User: The target is a PTS EIIB type-2 domain-containing protein from Bacillota, possibly just one domain of it. Where does this 82-residue minibinder sit on it?

Target: MYNILSICGSGIATSTLVAERLKDGLEELGITELNIQEANVSEAGGLIQNNPPDIIIHTTSLESVNTKDIPSFDAVPILMNINTEPLYEQIAEVLKKK

Starting binder: SEEVLREIKSAARDATREARRELREEKGKMSKRDYRRELELAITKKVLKYLKRRYKNMDDLRYAVNILEENESDILDEAINQ

Predicted starting complex, target first:
């Protein structure tokens, strides 16, 4: 089971789309045991501290978030469905090393 | 900016008309809450497609996406309740 933290703005529909698209993209690469937790920036630091995820994806700036060196990826391309295949392959490679 | 937000709201109004047509048969087959959620997702997907066509520079697209994210509730409420 891989745990992914998705840090987006306050939008529920946009956050849902990112999560759905990431899940579909990783399933095509054979990664199906996923848990994606959605959070805003204000929640993120506490969630990372209490239950560190395997990776972070984000549509917003992480300057105010202590990510504790957890691998982090820009999810705006996922939300826009732009050039996502290399990104999903990169994420999958990082997850497989866990 | 105000201009980007105005464009997004206009795109959301157009997207709402289309999404309602596409989901017309589904409206009575799910709860009002589930229908509202499906409608919001459909509108958001259409607005994102509009933004992708409108903004070719990635920085401009990111800015517009962040405006959408920050104002999503207002954008969707205005479009759906008009």
């Amino acid at each position: 089971m891989y745990n992914i933290l998705s840090i987006c703005g306050s939008g529920i529909a946009t956050s849902t789309l990112v999560a759905e698209r990431l899940k579909d993209g990783l399933e095509e690469l054979g990664i199906t045991e996923l848990n994606i937790q959605e959070a805003n920036v204000s929640e993120a630091g506490g969630l990372i501290q209490n239950n560190p995820p395997d990776i972070i994806i984000h549509t917003t700036s992480l300057e105010s978030v202590n990510t504790k060196d957890i691998p982090s990826f820009d999810a705006v391309p996922i939300l826009m469905n732009i050039n996502t295949e290399p990104l999903y392959e990169q994420i999958a490679e990082v997850l497989k090393k866990k | 900016s105000e201009e980007v937000l105005r464009e997004i709201k206009s795109a959301a109004r157009d997207a709402t008309r289309e999404a309602r047509r596409e989901l017309r048969e589904e409206k009575g087959k799910m709860s009002k809450r589930d229908y509202r959620r499906e409608l919001e997702l459909a509108i958001t997907k259409k607005v994102l497609k509009y933004l992708k066509r409108r903004y070719k520079n990635m920085d401009d697209l990111r800015y517009a996406v962040n405006i959408l994210e920050e104002n999503e509730s207002d954008i969707l409420d205005e479009a759906i309740n008009q």

Advisor: Its second and third helices cover a site that includes the target's G11 to T14, where a loop enters a helix, and a hydrophobic patch of V76, L79, M80 and I82, near the acidic D74. All structures and outcomes here are computed, and none comes from measurement.

User: Suppose I introduce K52I+N66T. What happens to binding?

Advisor: Predicted binding stays about the same, so the starting design remains. Binder I52 still rests against target I82 but loses the lysine's hydrogen bond to the target's N81 backbone, suggesting that bond is dispensable. Binder N66 only grazes target T59, and T66 has no lasting contact.

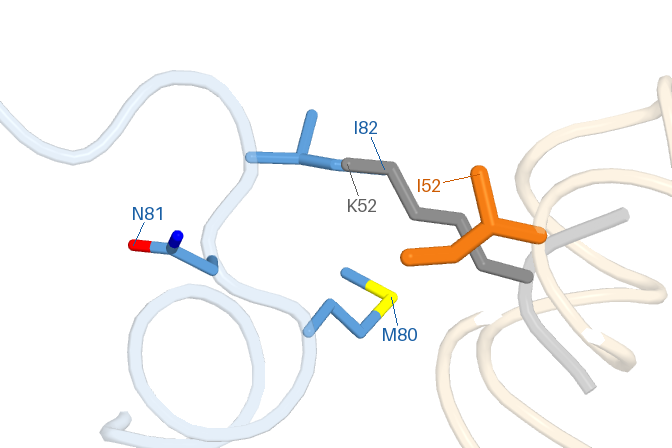
K52I beside target M80, N81 and I82, with the old side chain gray, the new one orange and target residues blue. Each close-up shows one of several predicted models, with close polar atoms joined by dashes; some don't hold up in repeat predictions, and the text doesn't count them.

User: Choose one label for L61S+R62V: beneficial, detrimental, or neutral.

Advisor: Neutral, by prediction, and neither is kept. Serine at binder position 61 touches target M80 as leucine does. V62 gives up the salt bridge to target D74 and most contact with target V76, so that charge pair appears not to be essential.

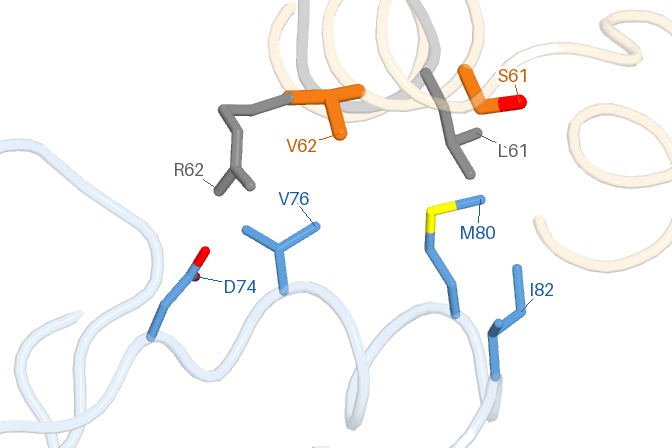
L61S+R62V with target D74, V76 and M80.

User: What's L41D+E72L likely to do to binding?

Advisor: Likely diminish it, according to the prediction, so the pair is dropped. Binder E72 hydrogen-bonds to the backbone of target I12, A13 and T14, and to the T14 side chain. A carboxylate suits the exposed amide groups at the start of a helix, whereas leucine only leans on target G11. L41D also removes faint contacts with target L17 and E20 and may share the cost.

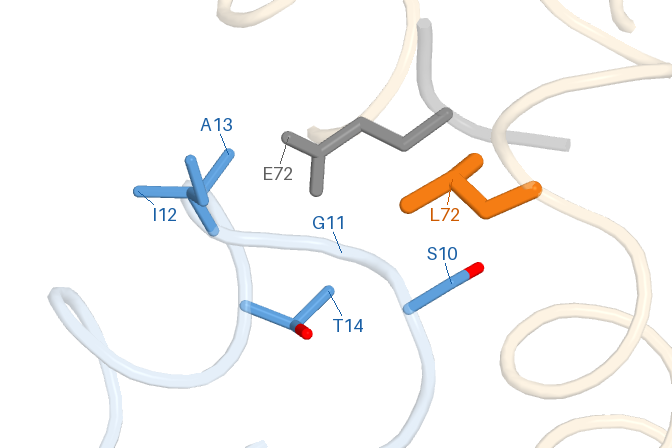
E72L beside target S10 through T14.

User: If the binder carried K45A+E72A, would its binding get stronger?

Advisor: No, it is predicted to weaken instead. Alanine at binder position 72 makes none of the glutamate's hydrogen bonds, and A45 hardly reaches target L17, where lysine packs. Either loss could matter, and the starting design stays.

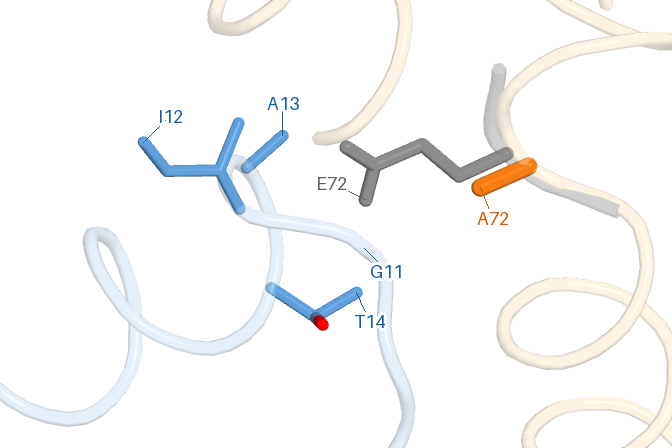
E72A beside target G11 through T14.

User: What happens to binding if I introduce R62K+E72N?

Advisor: Predicted binding decreases sharply, so both are discarded. Binder K62 preserves the salt bridge to target D74 but loses contact with target V76. N72 touches target G11 without the glutamate's hydrogen bonds, which suggests that being polar is not enough at this position.

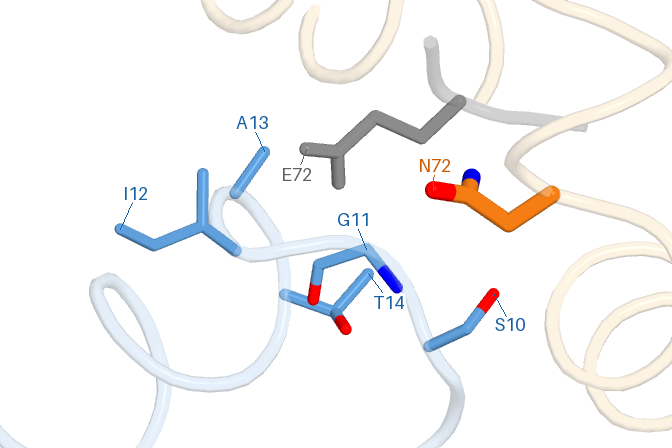
E72N with target S10 through T14.

User: Is L61Y+L68Q beneficial, detrimental, or neutral?

Advisor: Detrimental in the prediction, and not kept. Binder Y61 reaches target V76 as well as M80, and Q68 turns a faint contact with target T14 into a hydrogen bond. However, binder L48 loses its packing against target L79 and M80. The aromatic ring may crowd that patch, though its effect is not isolated.

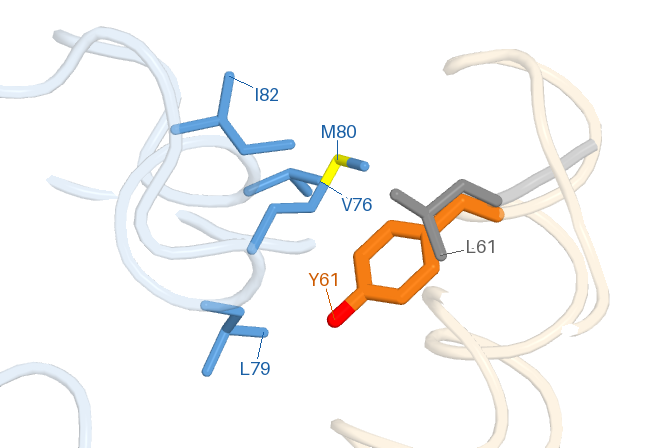
L61Y among target V76, L79, M80 and I82.

User: What is E40D+E70A likely to do?

Advisor: Likely enhance binding, the prediction says, making this the best design so far. Before and after, binder position 40 only brushes target A13, and position 70 only brushes target S10. Binder E69 gains packing and a hydrogen bond to the backbone of target G9, but the mutated residues' own contacts do not explain the gain.

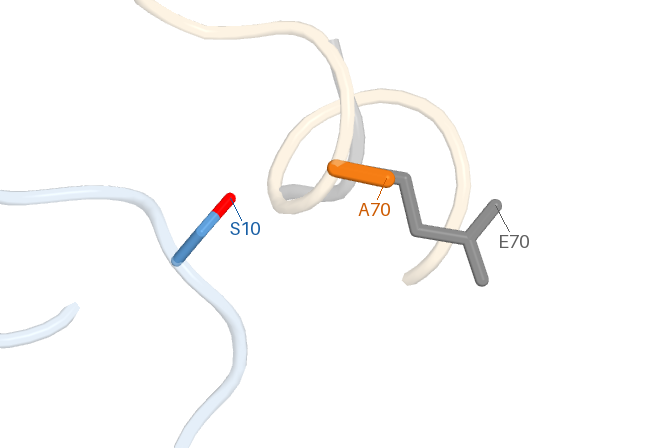
E70A near target S10.

User: With L61I+N66L added to that design, would binding get stronger?

Advisor: No, it is expected to stay about the same, so neither is adopted. Isoleucine takes over leucine's contact with target M80, a conservative hydrophobic swap. Binder position 66 loses only glancing contacts with target T59 and T60.

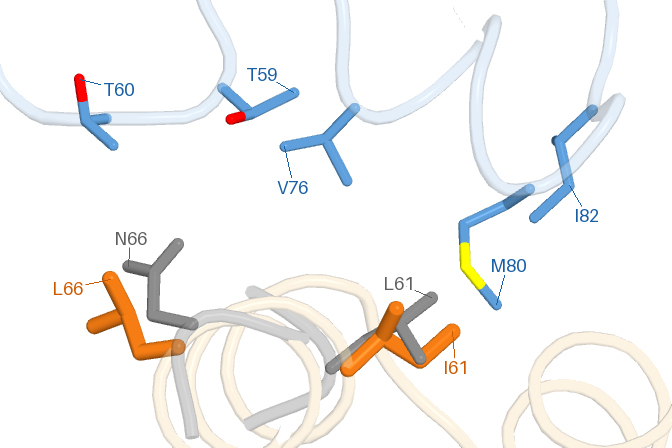
L61I+N66L with target T59, T60 and M80.

User: Say I introduce R37Q+L48Y. What happens to binding?

Advisor: Modelled binding stays put, as does the best design so far. Q37 loses the salt bridge that binder R37 now makes to target E20. Y48 retains leucine's contacts with target L79 and M80, adding packing and a hydrogen bond to target T14. The gain and loss may cancel, or both may be small.

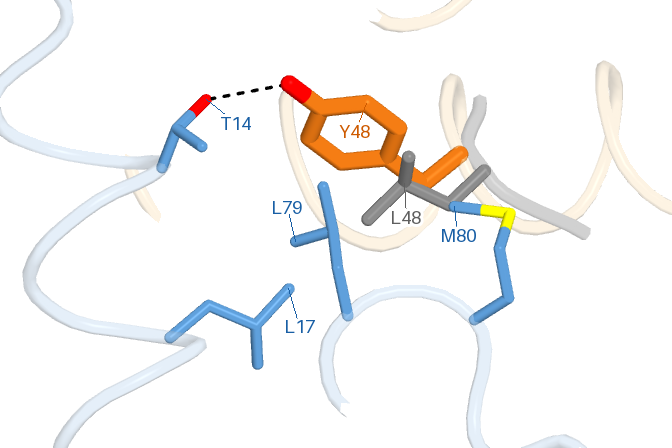
L48Y among target T14, L17, L79 and M80.

User: Which label fits D40M+L61F: beneficial, detrimental, or neutral?

Advisor: Detrimental, as computed, so the pair is dropped. Binder M40, like aspartate, scarcely meets target A13. F61 spreads from target M80 onto V76 and L79, while binder E72 loses its hydrogen bonds to target T14. As with tyrosine, a ring here may gain local contacts at the expense of the wider fit.

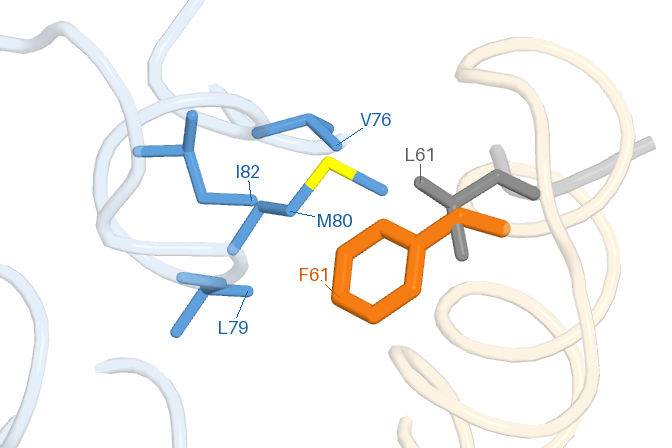
L61F among target V76, L79, M80 and I82.

User: What's T44V+E69Q likely to do to binding?

Advisor: It is predicted to enhance it, and both mutations join the best design so far. Binder V44 sits against target A13 as threonine does. Q69 keeps the hydrogen bond to target T59 and the packing against T14, gives up contacts with the target's G9 to G11 loop, and reaches target L79. Removing a charge beside that hydrophobic residue plausibly helps, although valine may contribute too.

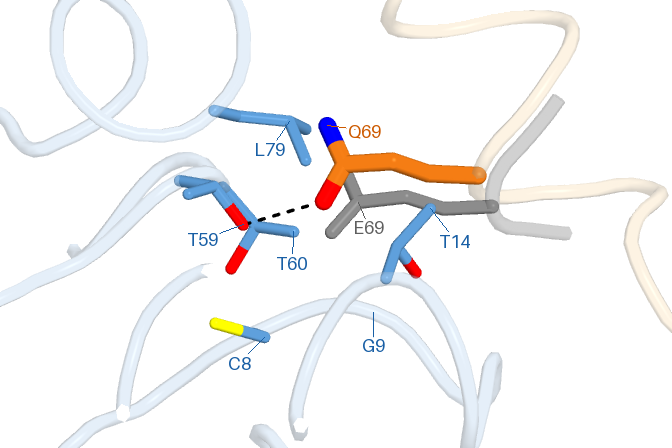
E69Q with target G9, T14, T59 and L79.

User: If the binder also carried Q69L+S73N, would it bind more strongly?

Advisor: Yes, predicted binding gets stronger, and this becomes the best design so far. Binder L69 trades the hydrogen bond to target T59 for packing, so it lies against target T14, T59 and L79. The threonine methyl groups and the leucine plausibly offer a nonpolar seat. N73 adds a hydrogen bond to target S10, where serine has no stable contact, so the credit may be shared.

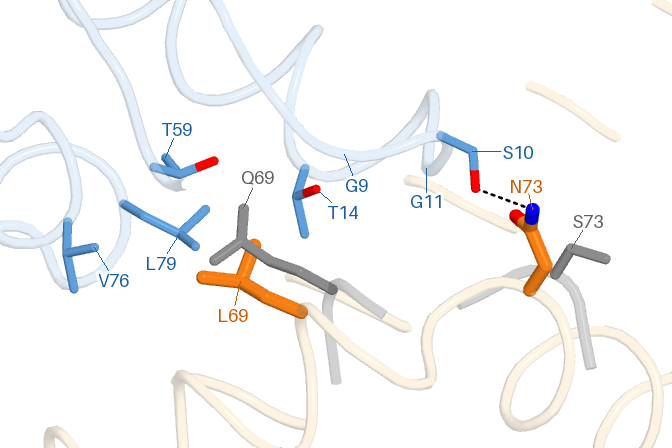
Q69L+S73N with target S10, T14, T59 and L79.

User: What happens to binding on introducing V44T+L69E?

Advisor: Computed binding decreases greatly, so these reversions are rejected. Binder E69 hydrogen-bonds to target T59 and the G9 backbone but lacks leucine's contact with target L79. T44 loses target T14, and binder N73 loses its bond to target S10. The new hydrogen bonds probably cannot repay the cost of taking a carboxylate out of water.

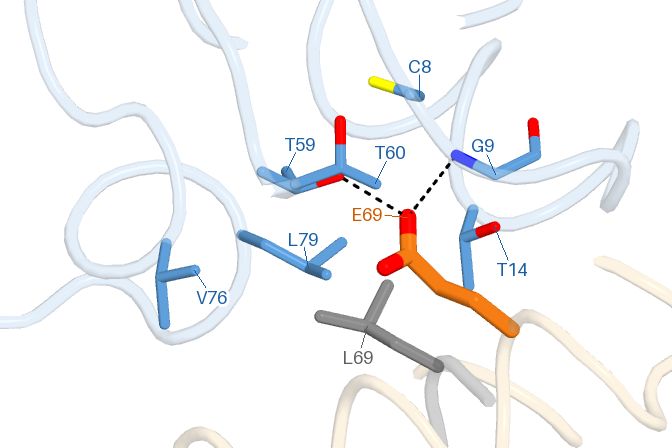
L69E with target G9, T14, T59 and L79.

User: Pick a label for V44L+E72R: beneficial, detrimental, or neutral.

Advisor: Strongly detrimental, by prediction, and not carried forward. Binder L44 retains valine's contacts with target A13 and T14. R72 bonds to the target's S10 backbone in place of A13 and T14, and binder L69 loses target T59. A positive charge probably suits the start of this helix poorly.

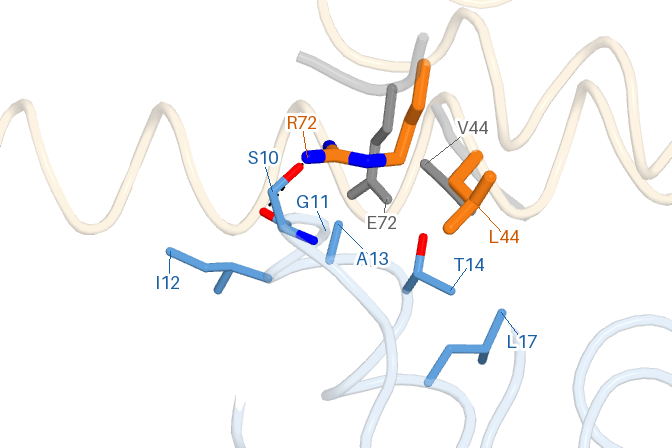
V44L+E72R with target S10 through T14 and L17.

User: What is L69A+E72D likely to do to binding?

Advisor: Likely diminish it, in the model, so neither stays. Binder A69 only skims target T14, T59 and L79, all of which leucine packs against. D72 still hydrogen-bonds to target T14 but swaps the A13 backbone for that of G11. Aspartate thus seems a partial substitute for glutamate, though the costs of the two shorter side chains cannot be separated.

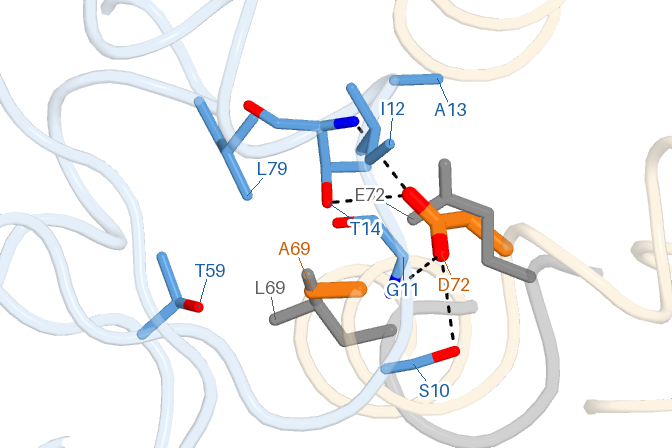
L69A+E72D with target G11, A13, T14, T59 and L79.

User: Would L48M+L69E make binding stronger?

Advisor: No, it is expected to weaken, and the pair is set aside. Binder M48 touches target M80 in addition to L79. E69 bonds to target G9 and T59 and this time keeps L79, but binder positions 69 and 44 both lose their packing on target T14. This again fits a penalty for charge at 69.

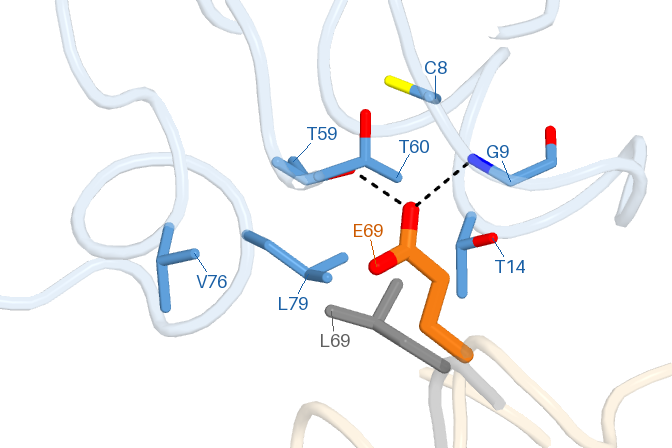
L69E beside target G9, T14, T59 and L79.

User: Suppose I introduce K45L+M58Y. What happens to binding?

Advisor: Predicted binding holds level, so neither is kept. Binder L45 meets target L17 as lysine does, suggesting that the lysine's hydrocarbon stem already does the job. Y58 keeps methionine's contact with target I82 and adds target M80, with no evident benefit.

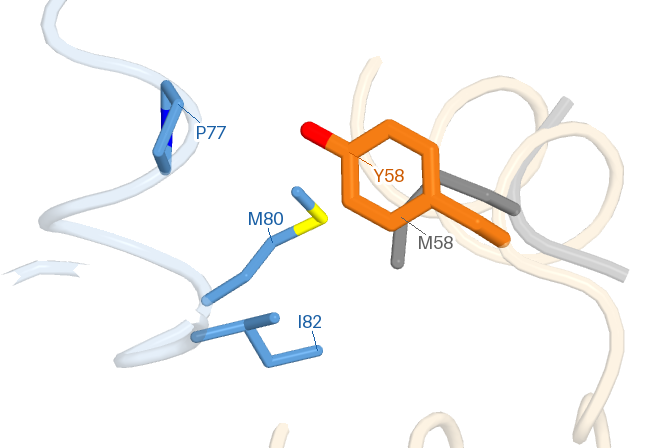
M58Y near target P77, M80 and I82.

User: Would you call D40E+L69E beneficial, detrimental, or neutral?

Advisor: Detrimental by a wide margin in the prediction, so it is discarded. Either acid at binder position 40 only grazes target A13. E69 bonds to target G9 and T59 but loses leucine's packing on T14, T59 and L79, while binder V44 loses target A13 and T14. Position 69 looks the likelier cause.

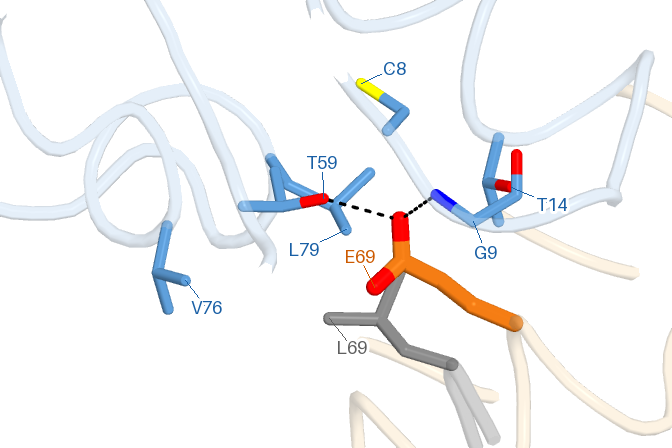
L69E among target G9, T14, T59 and L79.

User: What's D40N+E72F likely to do to binding?

Advisor: It is predicted to diminish it greatly, and neither mutation is kept. Binder position 40 remains at the fringe of target A13. F72 lies against target S10, G11 and T14, but its ring cannot replace the glutamate's hydrogen bonds. Binder V44 and L69 also lose packing, suggesting that the disturbance spreads.

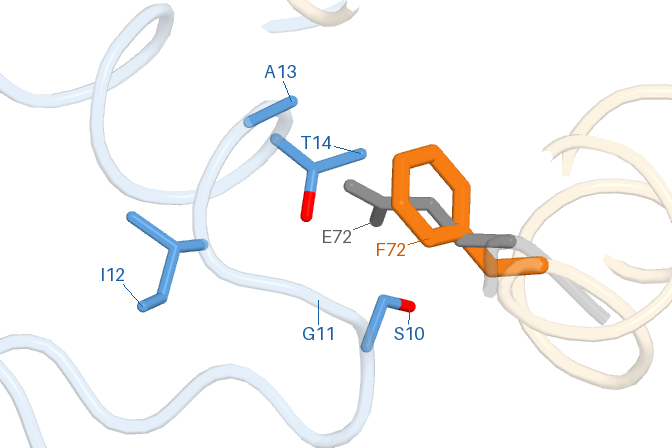
E72F beside target S10 through T14.

User: Which design is best overall, and what does this target want from a binder?

Advisor: The best carries E40D+T44V+E69L+E70A+S73N relative to the start. It is predicted to bind far better, and its interface is modelled with confidence.

Final binder: SEEVLREIKSAARDATREARRELREEKGKMSKRDYRRELDLAIVKKVLKYLKRRYKNMDDLRYAVNILLANENDILDEAINQ

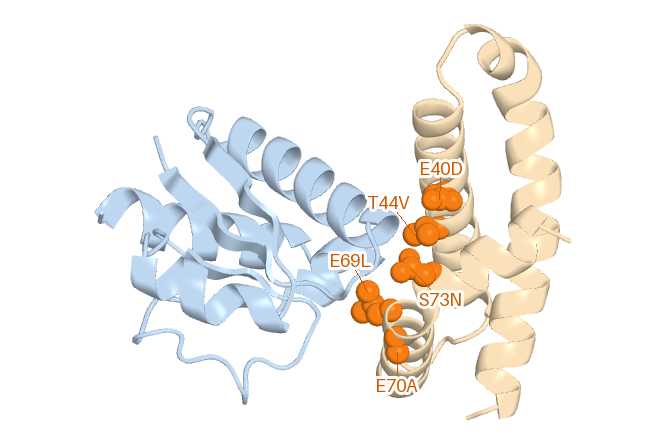
The final complex, with the target pale blue, the binder pale orange and side chains that differ from the start as orange spheres.

The predictions favor glutamate at binder position 72, hydrogen-bonding to the start of the target helix at A13 and T14, and leucine at 69, packed against target T14, T59 and L79. They also favor designs with V44 against target A13 and T14, and N73 bonded to target S10. Binder D40 and A70 accompany a gain without a clear structural reason. Since mutations come in pairs, these individual roles are inferences.

Binder L48, M58, L61 and V65 cover the target's L79, M80 and I82 patch with nonpolar side chains, but extra bulk shows no predicted advantage where tried. Binder positions 52, 62 and 66 appear tolerant. The predictions argue against replacing E72, putting glutamate or alanine at 69, or placing an aromatic ring at 61.